The target is a CMP/dCMP-type deaminase domain-containing protein from unclassified Candidatus Bathyarchaeota.

Target sequence: MTQHEEFIRICHQLAIEAGKNGDHPFGAVLVVDDKILMKAKNTVNTDKDQTRHAELNLVVASQRAYPPDLIKNSTLYASTAPCLMCTAAMWSAGIRRIVYSVTYETFAKKIPGKYRYIKCGEVYSQLGTEAEITEGVLEEEGLRVYDYWPKK

Starting minibinder: MTVRELYEKAKRLEENPDEEEAQAVIVELAKKRRAPSSFKDEEEKRLADEGFEIAVEILQRILAQQ

Here is the predicted structure of the unmutated complex.
Amino acid sequence: MTQHEEFIRICHQLAIEAGKNGDHPFGAVLVVDDKILMKAKNTVNTDKDQTRHAELNLVVASQRAYPPDLIKNSTLYASTAPCLMCTAAMWSAGIRRIVYSVTYETFAKKIPGKYRYIKCGEVYSQLGTEAEITEGVLEEEGLRVYDYWPKK
Amino acid sequence: MTVRELYEKAKRLEENPDEEEAQAVIVELAKKRRAPSSFKDEEEKRLADEGFEIAVEILQRILAQQ
């Protein structure tokens, strides 16, 4: 089991917790030198705020708790591909290493709807920023978190 | 502060949680862990790793209560 797989599984656990809480099943962690620095999950319904995605909550909490140098040396892990809003927040916080499990392409097939998506890596590229991005880690396993999508 | 002193601070946080102190311990141990060749032996490395984990766990618990 790789180090990326270890942290991605924690993101999956956080995603399941979010789903059980009545929120969308998404989780994220920030890691520095192989140790967890911060954990977060989606709280959109709990907080009645559509911006409370796992990655945004993570970035906000991390910036309030830690100096920028520590955050810039960290890797962000997410259970699902970050959306445009979360990607911009990650970029603003100086995060340049990103790992995620379920890609947008796979997510869109599983969760019906009309989605417009710009890949996290494309956003960084267009902003002229080099980033280390790994996608698809434990992707098939990660699809299981959507079983916890809250019922209407 | 030394690694041992930071570890002992982390242990005291288990009994007497404090947000600012937890943040400071995390930051200082993160600095030391970025320079692993500076550890005297495996015990000092173990204390740095363990102290970091303790302080992060305490901070997460504090933040969850807000």
């Amino acid at each position: 089991m790789t180090q990326h797989e270890e942290f991605i599984r924690i993101c999956h656990q956080l995603a399941i917790e979010a789903g059980k809480n009545g929120d969308h099943p998404f989780g994220a962690v920030l890691v520095v030198d192989d140790k967890i620095l911060m954990k977060a999950k989606n709280t959109v319904n709990t907080d009645k705020d559509q911006t409370r995605h796992a990655e945004l909550n993570l970035v906000v909490a991390s910036q309030r708790a830690y100096p920028p140098d520590l955050i810039k040396n960290s890797t962000l892990y997410a259970s699902t591909a970050p959306c445009l809003m979360c990607t911009a927040a990650m970029w603003s916080a100086g995060i340049r290493r990103i790992v995620y499990s379920v890609t947008y392409e796979t997510f869109a097939k599983k969760i019906p709807g009309k989605y417009r998506y710009i890949k996290c890596g494309e956003v960084y590229s267009q902003l002229g920023t080099e980033a280390e991005i790994t996608e698809g880690v434990l992707e098939e396993e990660g699809l299981r978190v959507y079983d916890y999508w809250p019922k209407k | 502060m030394t690694v041992r002193e930071l570890y002992e601070k982390a242990k005291r946080l288990e009994e007497n949680p404090d947000e600012e102190e937890a943040q400071a311990v995390i930051v200082e141990l993160a600095k030391k862990r970025r320079a692993p060749s500076s550890f005297k032996d495996e015990e000092e490395k173990r204390l740095a790793d363990e102290g970091f984990e303790i302080a992060v766990e305490i901070l997460q618990r504090i933040l969850a209560q807000q």

Every structure and binding outcome here comes from computational prediction rather than measurement.

## Mutant 1: positions 15, 23, 26 and 33

Let's talk about E to T at position 15, Q to R at 23, I to V at 26 and R to A at 33. Together they help predicted binding, so this mutant replaces the starting design as the parent, the best so far.

On binder helix 2, Q23 only rests against the target's A65. R23 keeps that contact and hydrogen-bonds to the backbone of R64 and A65, plausibly because arginine suits the exposed carbonyls at a helix end. V26 retains the contact with target Y66, while A33 gives up a backbone hydrogen bond to target D33 and a salt bridge to D34. Position 15, on helix 1, stays off the interface. R23 is an appealing explanation, but no swap is isolated.

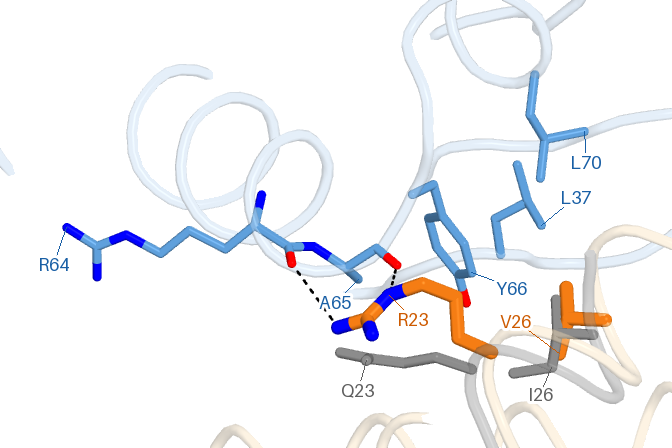
Q to R at 23 and I to V at 26 near target R64, A65 and Y66, with old side chains gray, new ones orange and target residues blue. Only one of the repeated predictions is pictured each time, with dashes for its possible hydrogen bonds; a bond that most other predictions lack is treated as absent in the text.

## Mutant 2: positions 49 and 52

Of the two, the parent and the mutant with D to E at position 49 and F to M at 52, the parent is by far the better predicted binder.

In the parent's helix 3, D49 forms a salt bridge with target K35, and F52 lies against K35 and L37. The mutant can't be placed reliably. A longer acid may misalign the charges, or flexible methionine may cover this strand less well than a flat ring.

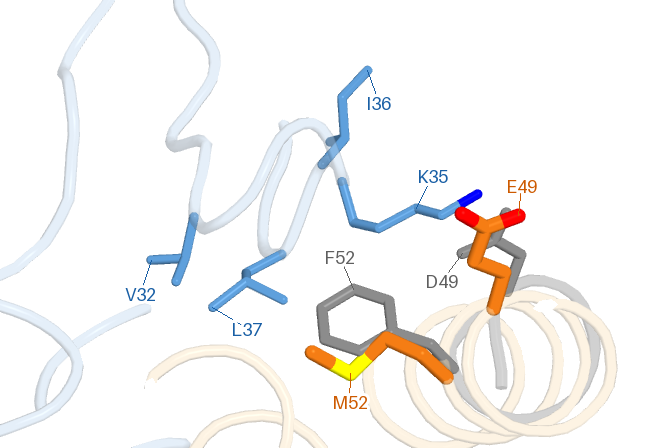
F to M at 52 and D to E at 49 beside target V32, K35, I36 and L37.

## Mutant 3: position 23

Model output for R to L at position 23: severely impaired binding.

Leucine can't donate the side-chain hydrogen bonds that R23 makes to the backbone of target R64 and A65, and no dependable binding arrangement emerges. Since this is a lone swap, it suggests those bonds are an anchor that hydrophobic contact can't replace.

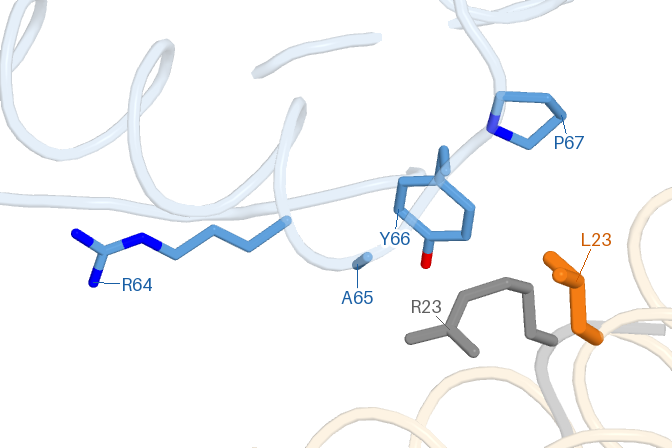
R to L at 23 beside target R64, A65, Y66 and P67.

## Mutant 4: positions 30 and 63

Let's talk about A to S at position 30 and L to I at 63. The pair helps predicted binding and is carried forward.

Binder A30 only grazes target V32 and L70, whereas serine's hydroxyl hydrogen-bonds to the target's loop residue D33. Near the end of helix 3, L63 touches target A65, and the differently branched I63 reaches R64 too. Either could account for the gain.

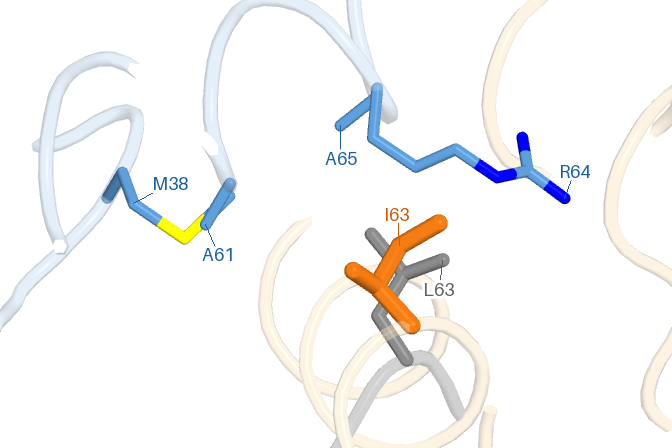
L to I at 63 near target M38, A61, R64 and A65.

## Mutant 5: positions 23 and 63

Between the parent and the mutant with R to K at position 23 and I to L at 63, the predictions favor the parent.

K23 keeps the positive charge and the hydrogen bond to target R64's backbone but loses the one to A65. Lysine's amine probably can't bridge the backbone as arginine's broad guanidinium does. L63 also loses contact with target R64, so the blame may be shared.

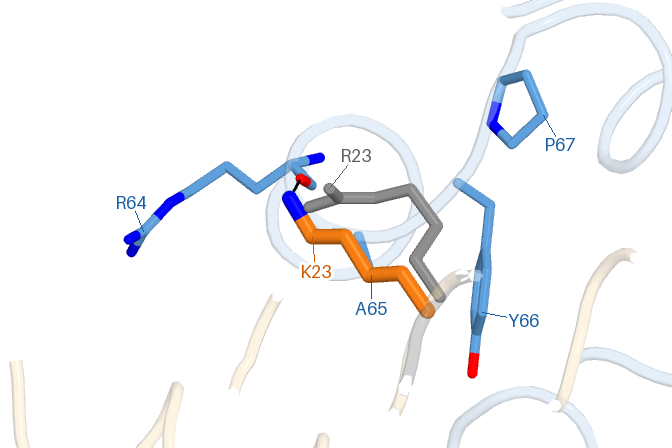
R to K at 23 beside target R64, A65, Y66 and P67.

## Mutant 6: positions 26, 56 and 66

Model output for V to T at position 26, V to I at 56 and Q to E at 66: much weaker binding.

In the parent, V26 meets target Y66, V56 meets L37, and the binder's terminal Q66 hydrogen-bonds to R64. The mutant's position on the target is too uncertain to read contacts from. Threonine's polarity or isoleucine's extra bulk could be responsible, and the added negative charge can't be judged separately.

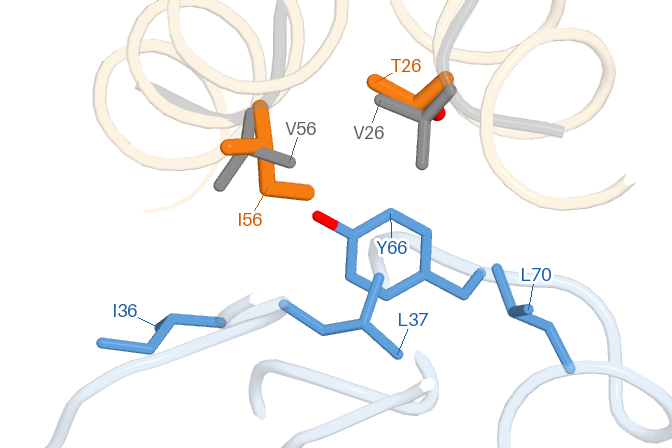
V to I at 56 and V to T at 26, laid onto the parent's pose near target L37, Y66 and L70.

## Mutant 7: positions 19 and 63

Let's talk about E to F at position 19 and I to Q at 63. They leave predicted binding about the same, and the parent stays.

On helix 2, E19 only brushes target R64, while F19 settles against A65. Q63 trades isoleucine's contacts with target R64 and A65 for contact with A61, including a backbone hydrogen bond. Gains and losses may cancel, or both swaps may be nearly neutral.

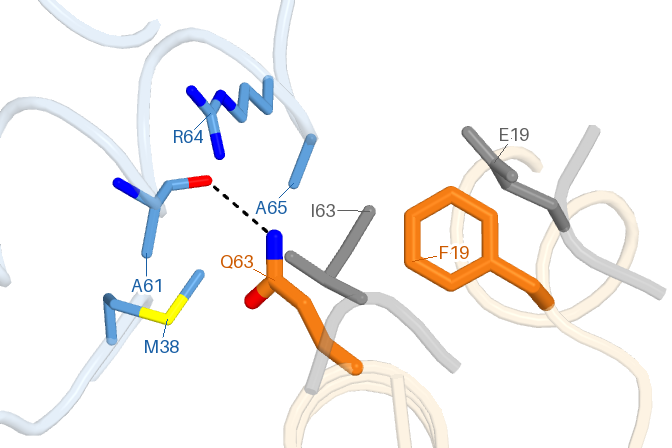
I to Q at 63 and E to F at 19 near target A61, R64 and A65.

## Mutant 8: position 22

Of the parent and the mutant with A to V at position 22, the parent is expected to bind far better.

Neither side chain at this helix 2 position makes lasting contact with the target, so the contacts don't explain the drop. Valine might crowd its neighbors within this particular binder.

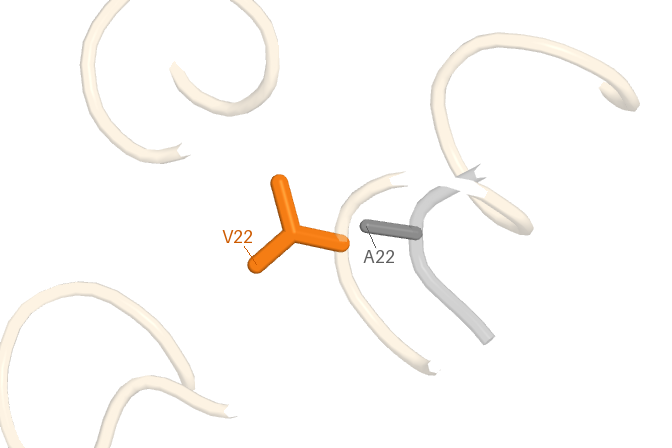
A to V at 22, with no target residue close enough to be drawn.

## Mutant 9: position 56

Model output for V to A at position 56: improved binding. This becomes the parent.

Binder V56 sits against target L37, whereas A56 only skims I36, L37 and Y66. Meanwhile, binder F52 picks up target V32, and binder Q60 picks up K39. My reading is that a smaller side chain lets helix 3 seat better against the target's strands.

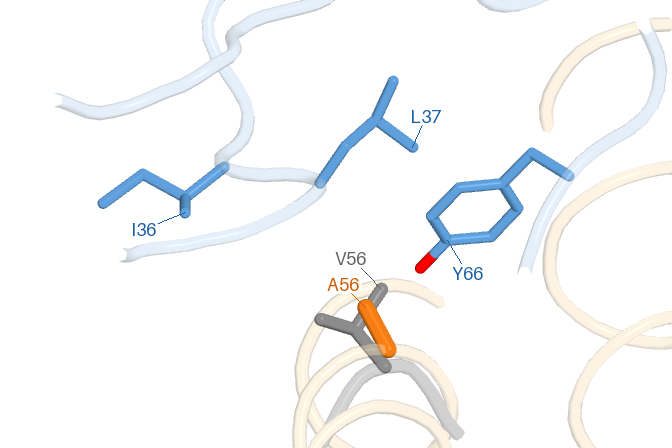
V to A at 56 beside target I36, L37 and Y66.

## Mutant 10: position 59

Let's talk about L to G at position 59. It hurts predicted binding.

L59, on helix 3, covers target A65 and Y66, and glycine has no side chain to do that. Binder R23 gains contact with Y66 but loses its hydrogen bond to R64's backbone, and binder I63 lets go of R64 and A65. The unfilled space seems to unsettle the surrounding interface.

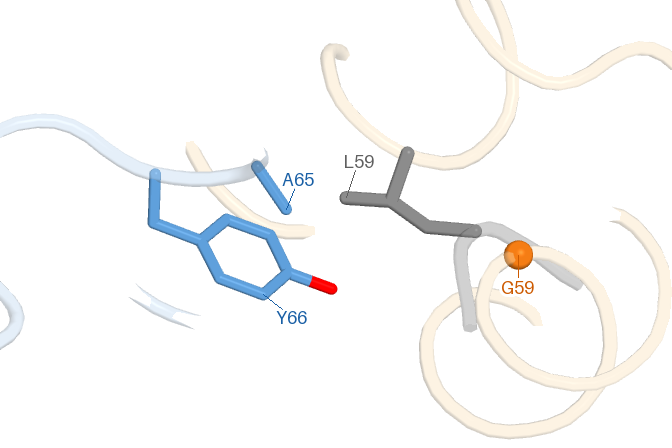
L to G at 59 beside target A65 and Y66.

## Mutant 11: positions 19, 22 and 59

Set the parent against a mutant with E to L at position 19, A to V at 22 and L to G at 59, and the better predicted binder is the mutant. All three swaps carry forward.

L19 now rests on target A65 and V22 on Y66, the same residues L59 covered, while G59 has only a faint contact with Y66. Binder A56 also closes onto target L37.

The swaps at 22 and 59 each hurt alone, although the former was tested before position 56 shrank. A plausible reading is that removing L59 makes room for valine, and helix 2 takes over the hydrophobic patch from helix 3. L19's share isn't isolated.

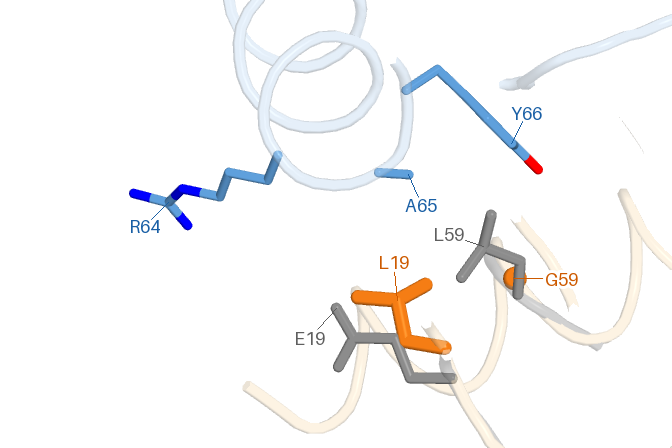
L to G at 59 and E to L at 19 near target R64, A65 and Y66.

## Mutant 12: positions 22 and 27

Model output for V to I at position 22 and V to D at 27: sharply reduced binding.

Despite being larger, I22 hardly reaches target Y66. D27 loses valine's snug contact with target P67, only grazing it and L70, and binder A56 slips off L37. A carboxylate is probably a poor match for this nonpolar spot, though isoleucine may also fit badly.

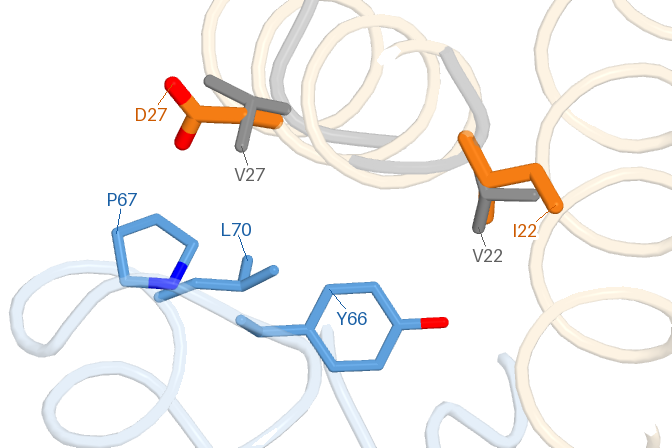
V to D at 27 and V to I at 22 near target Y66, P67 and L70.

## Mutant 13: positions 23, 33 and 34

Let's talk about R to W at position 23, A to Q at 33 and R to H at 34. They badly hurt predicted binding.

The model finds no convincing placement. Rigid tryptophan is unlikely to reproduce R23's hydrogen bonds to the target backbone, which fits the leucine result. The other swaps could matter too, since the parent's A33 touches target D33 and its R34 touches D33 and N73.

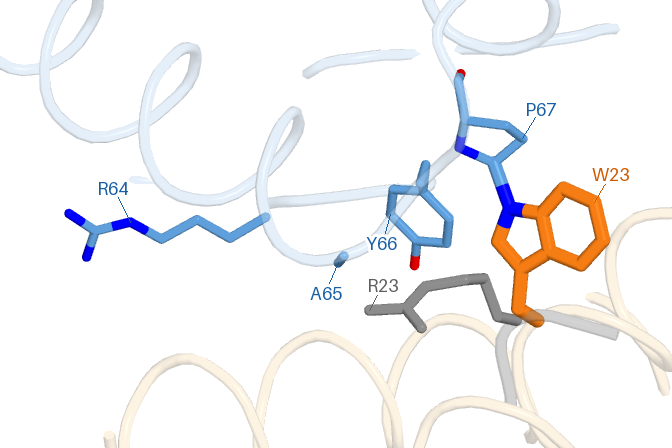
R to W at 23 beside target R64, A65, Y66 and P67.

## Mutant 14: positions 55 and 63

Of the parent and the mutant with A to F at position 55 and I to Y at 63, the parent is the much stronger predicted binder.

On helix 3, A55 lightly touches target Y66, but F55 finds no stable partner. Y63 keeps isoleucine's contacts with target A61, R64 and A65, yet the binder shifts. Its L19 leaves A65, V22 leaves Y66, and R23 loses its hydrogen bond to A65. One or both rings may be too bulky.

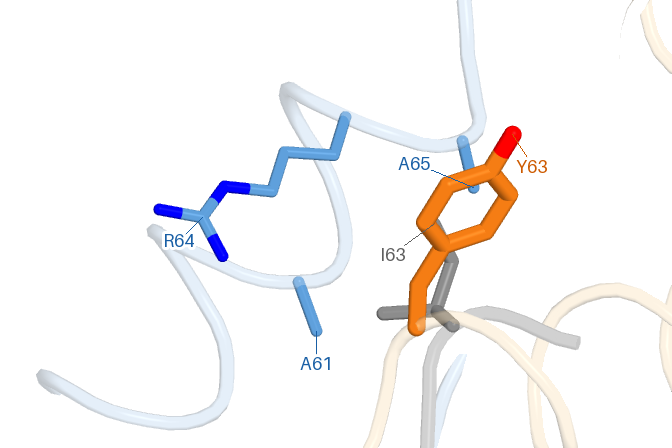
I to Y at 63 beside target A61, R64 and A65.

## Mutant 15: positions 34, 52 and 63

Model output for R to I at position 34, F to Y at 52 and I to Q at 63: greatly impaired binding.

No trustworthy complex emerges. Isoleucine removes a positive charge beside target D33, tyrosine adds a hydroxyl where F52 meets target K35 and L37, and glutamine replaces a nonpolar contact with target A61, R64 and A65. Q63 was tolerated in mutant 7, which tentatively points to the other swaps, though that background differed.

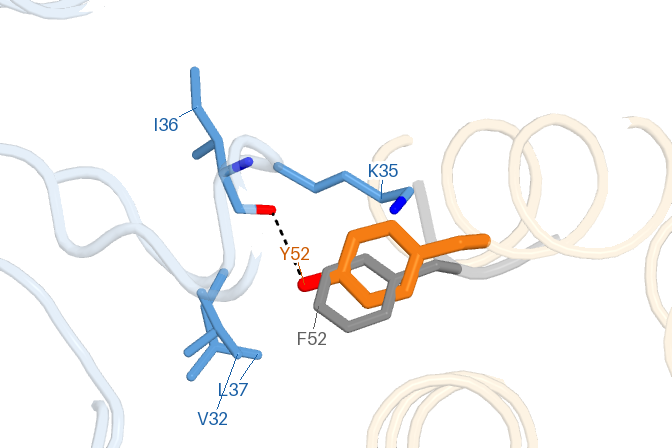
F to Y at 52 beside target V32, K35, I36 and L37.

## Mutant 16: positions 19 and 49

Let's talk about L to Y at position 19 and D to N at 49. They weaken predicted binding substantially.

Neutral N49 still touches target K35 but loses the salt bridge. Y19 trades leucine's nonpolar contact with target A65 for a backbone hydrogen bond. Binder V22 loses Y66, and R23 loses both its nonpolar contact with A65 and its bond to R64. Tyrosine may be displacing the arginine, but the lost charge could matter as much.

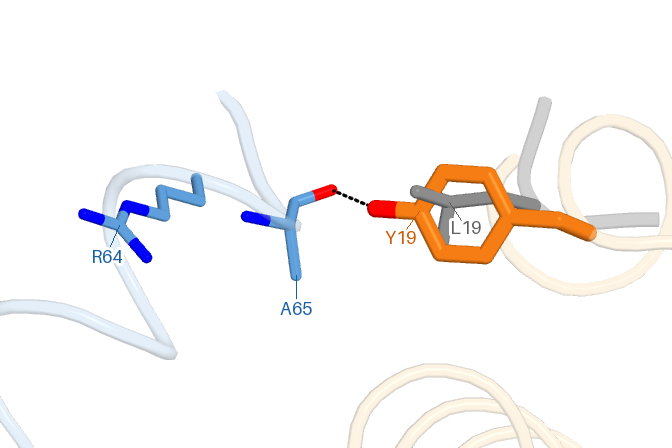
L to Y at 19 beside target R64 and A65.

## What this target wants

The best design overall is mutant 11, with a confidently modelled interface and far better predicted binding than the start.

Final sequence: MTVRELYEKAKRLETNPDLEEVRAVVVELSKKARAPSSFKDEEEKRLADEGFEIAAEIGQRIIAQQ

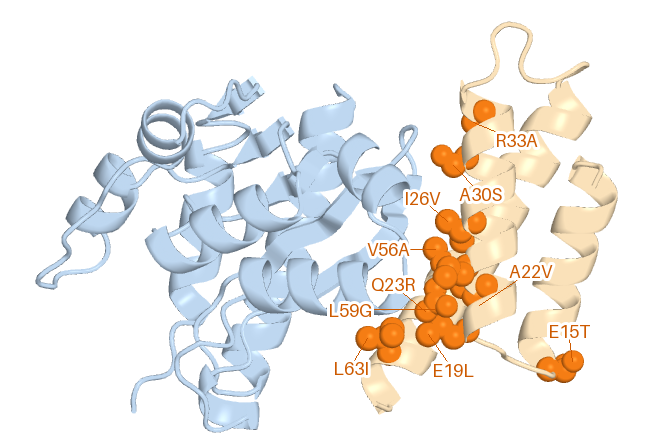
The final complex, with the target pale blue, the binder pale orange and side chains that differ from the start as orange spheres.

The predictions favor arginine at binder position 23, hydrogen-bonding to the backbone of target R64 and A65. Around it, they favor modest hydrophobic side chains: L19 on target A65, V22 and V26 on Y66, V27 on P67, and I63 across A61, R64 and A65. V22 and G59 are favored only in combination, alongside L19.

Along the target's strands, the preferred design has an acid at 49 for K35, phenylalanine at 52 over K35 and L37, a small alanine at 56, and Q60 against M38 and K39, hydrogen-bonded to the latter's backbone. Binder S30, A33 and R34 meet target D33, with serine supplying a hydrogen bond.

The clearest things to avoid are leucine at 23, valine at 56, and making either the 22 or the 59 swap alone. Other replacements for R23, a charge at 27, large rings at 55 and 63, and changes to D49 or F52 also appear in mutants predicted to bind worse, but always with other swaps, so those warnings are less certain.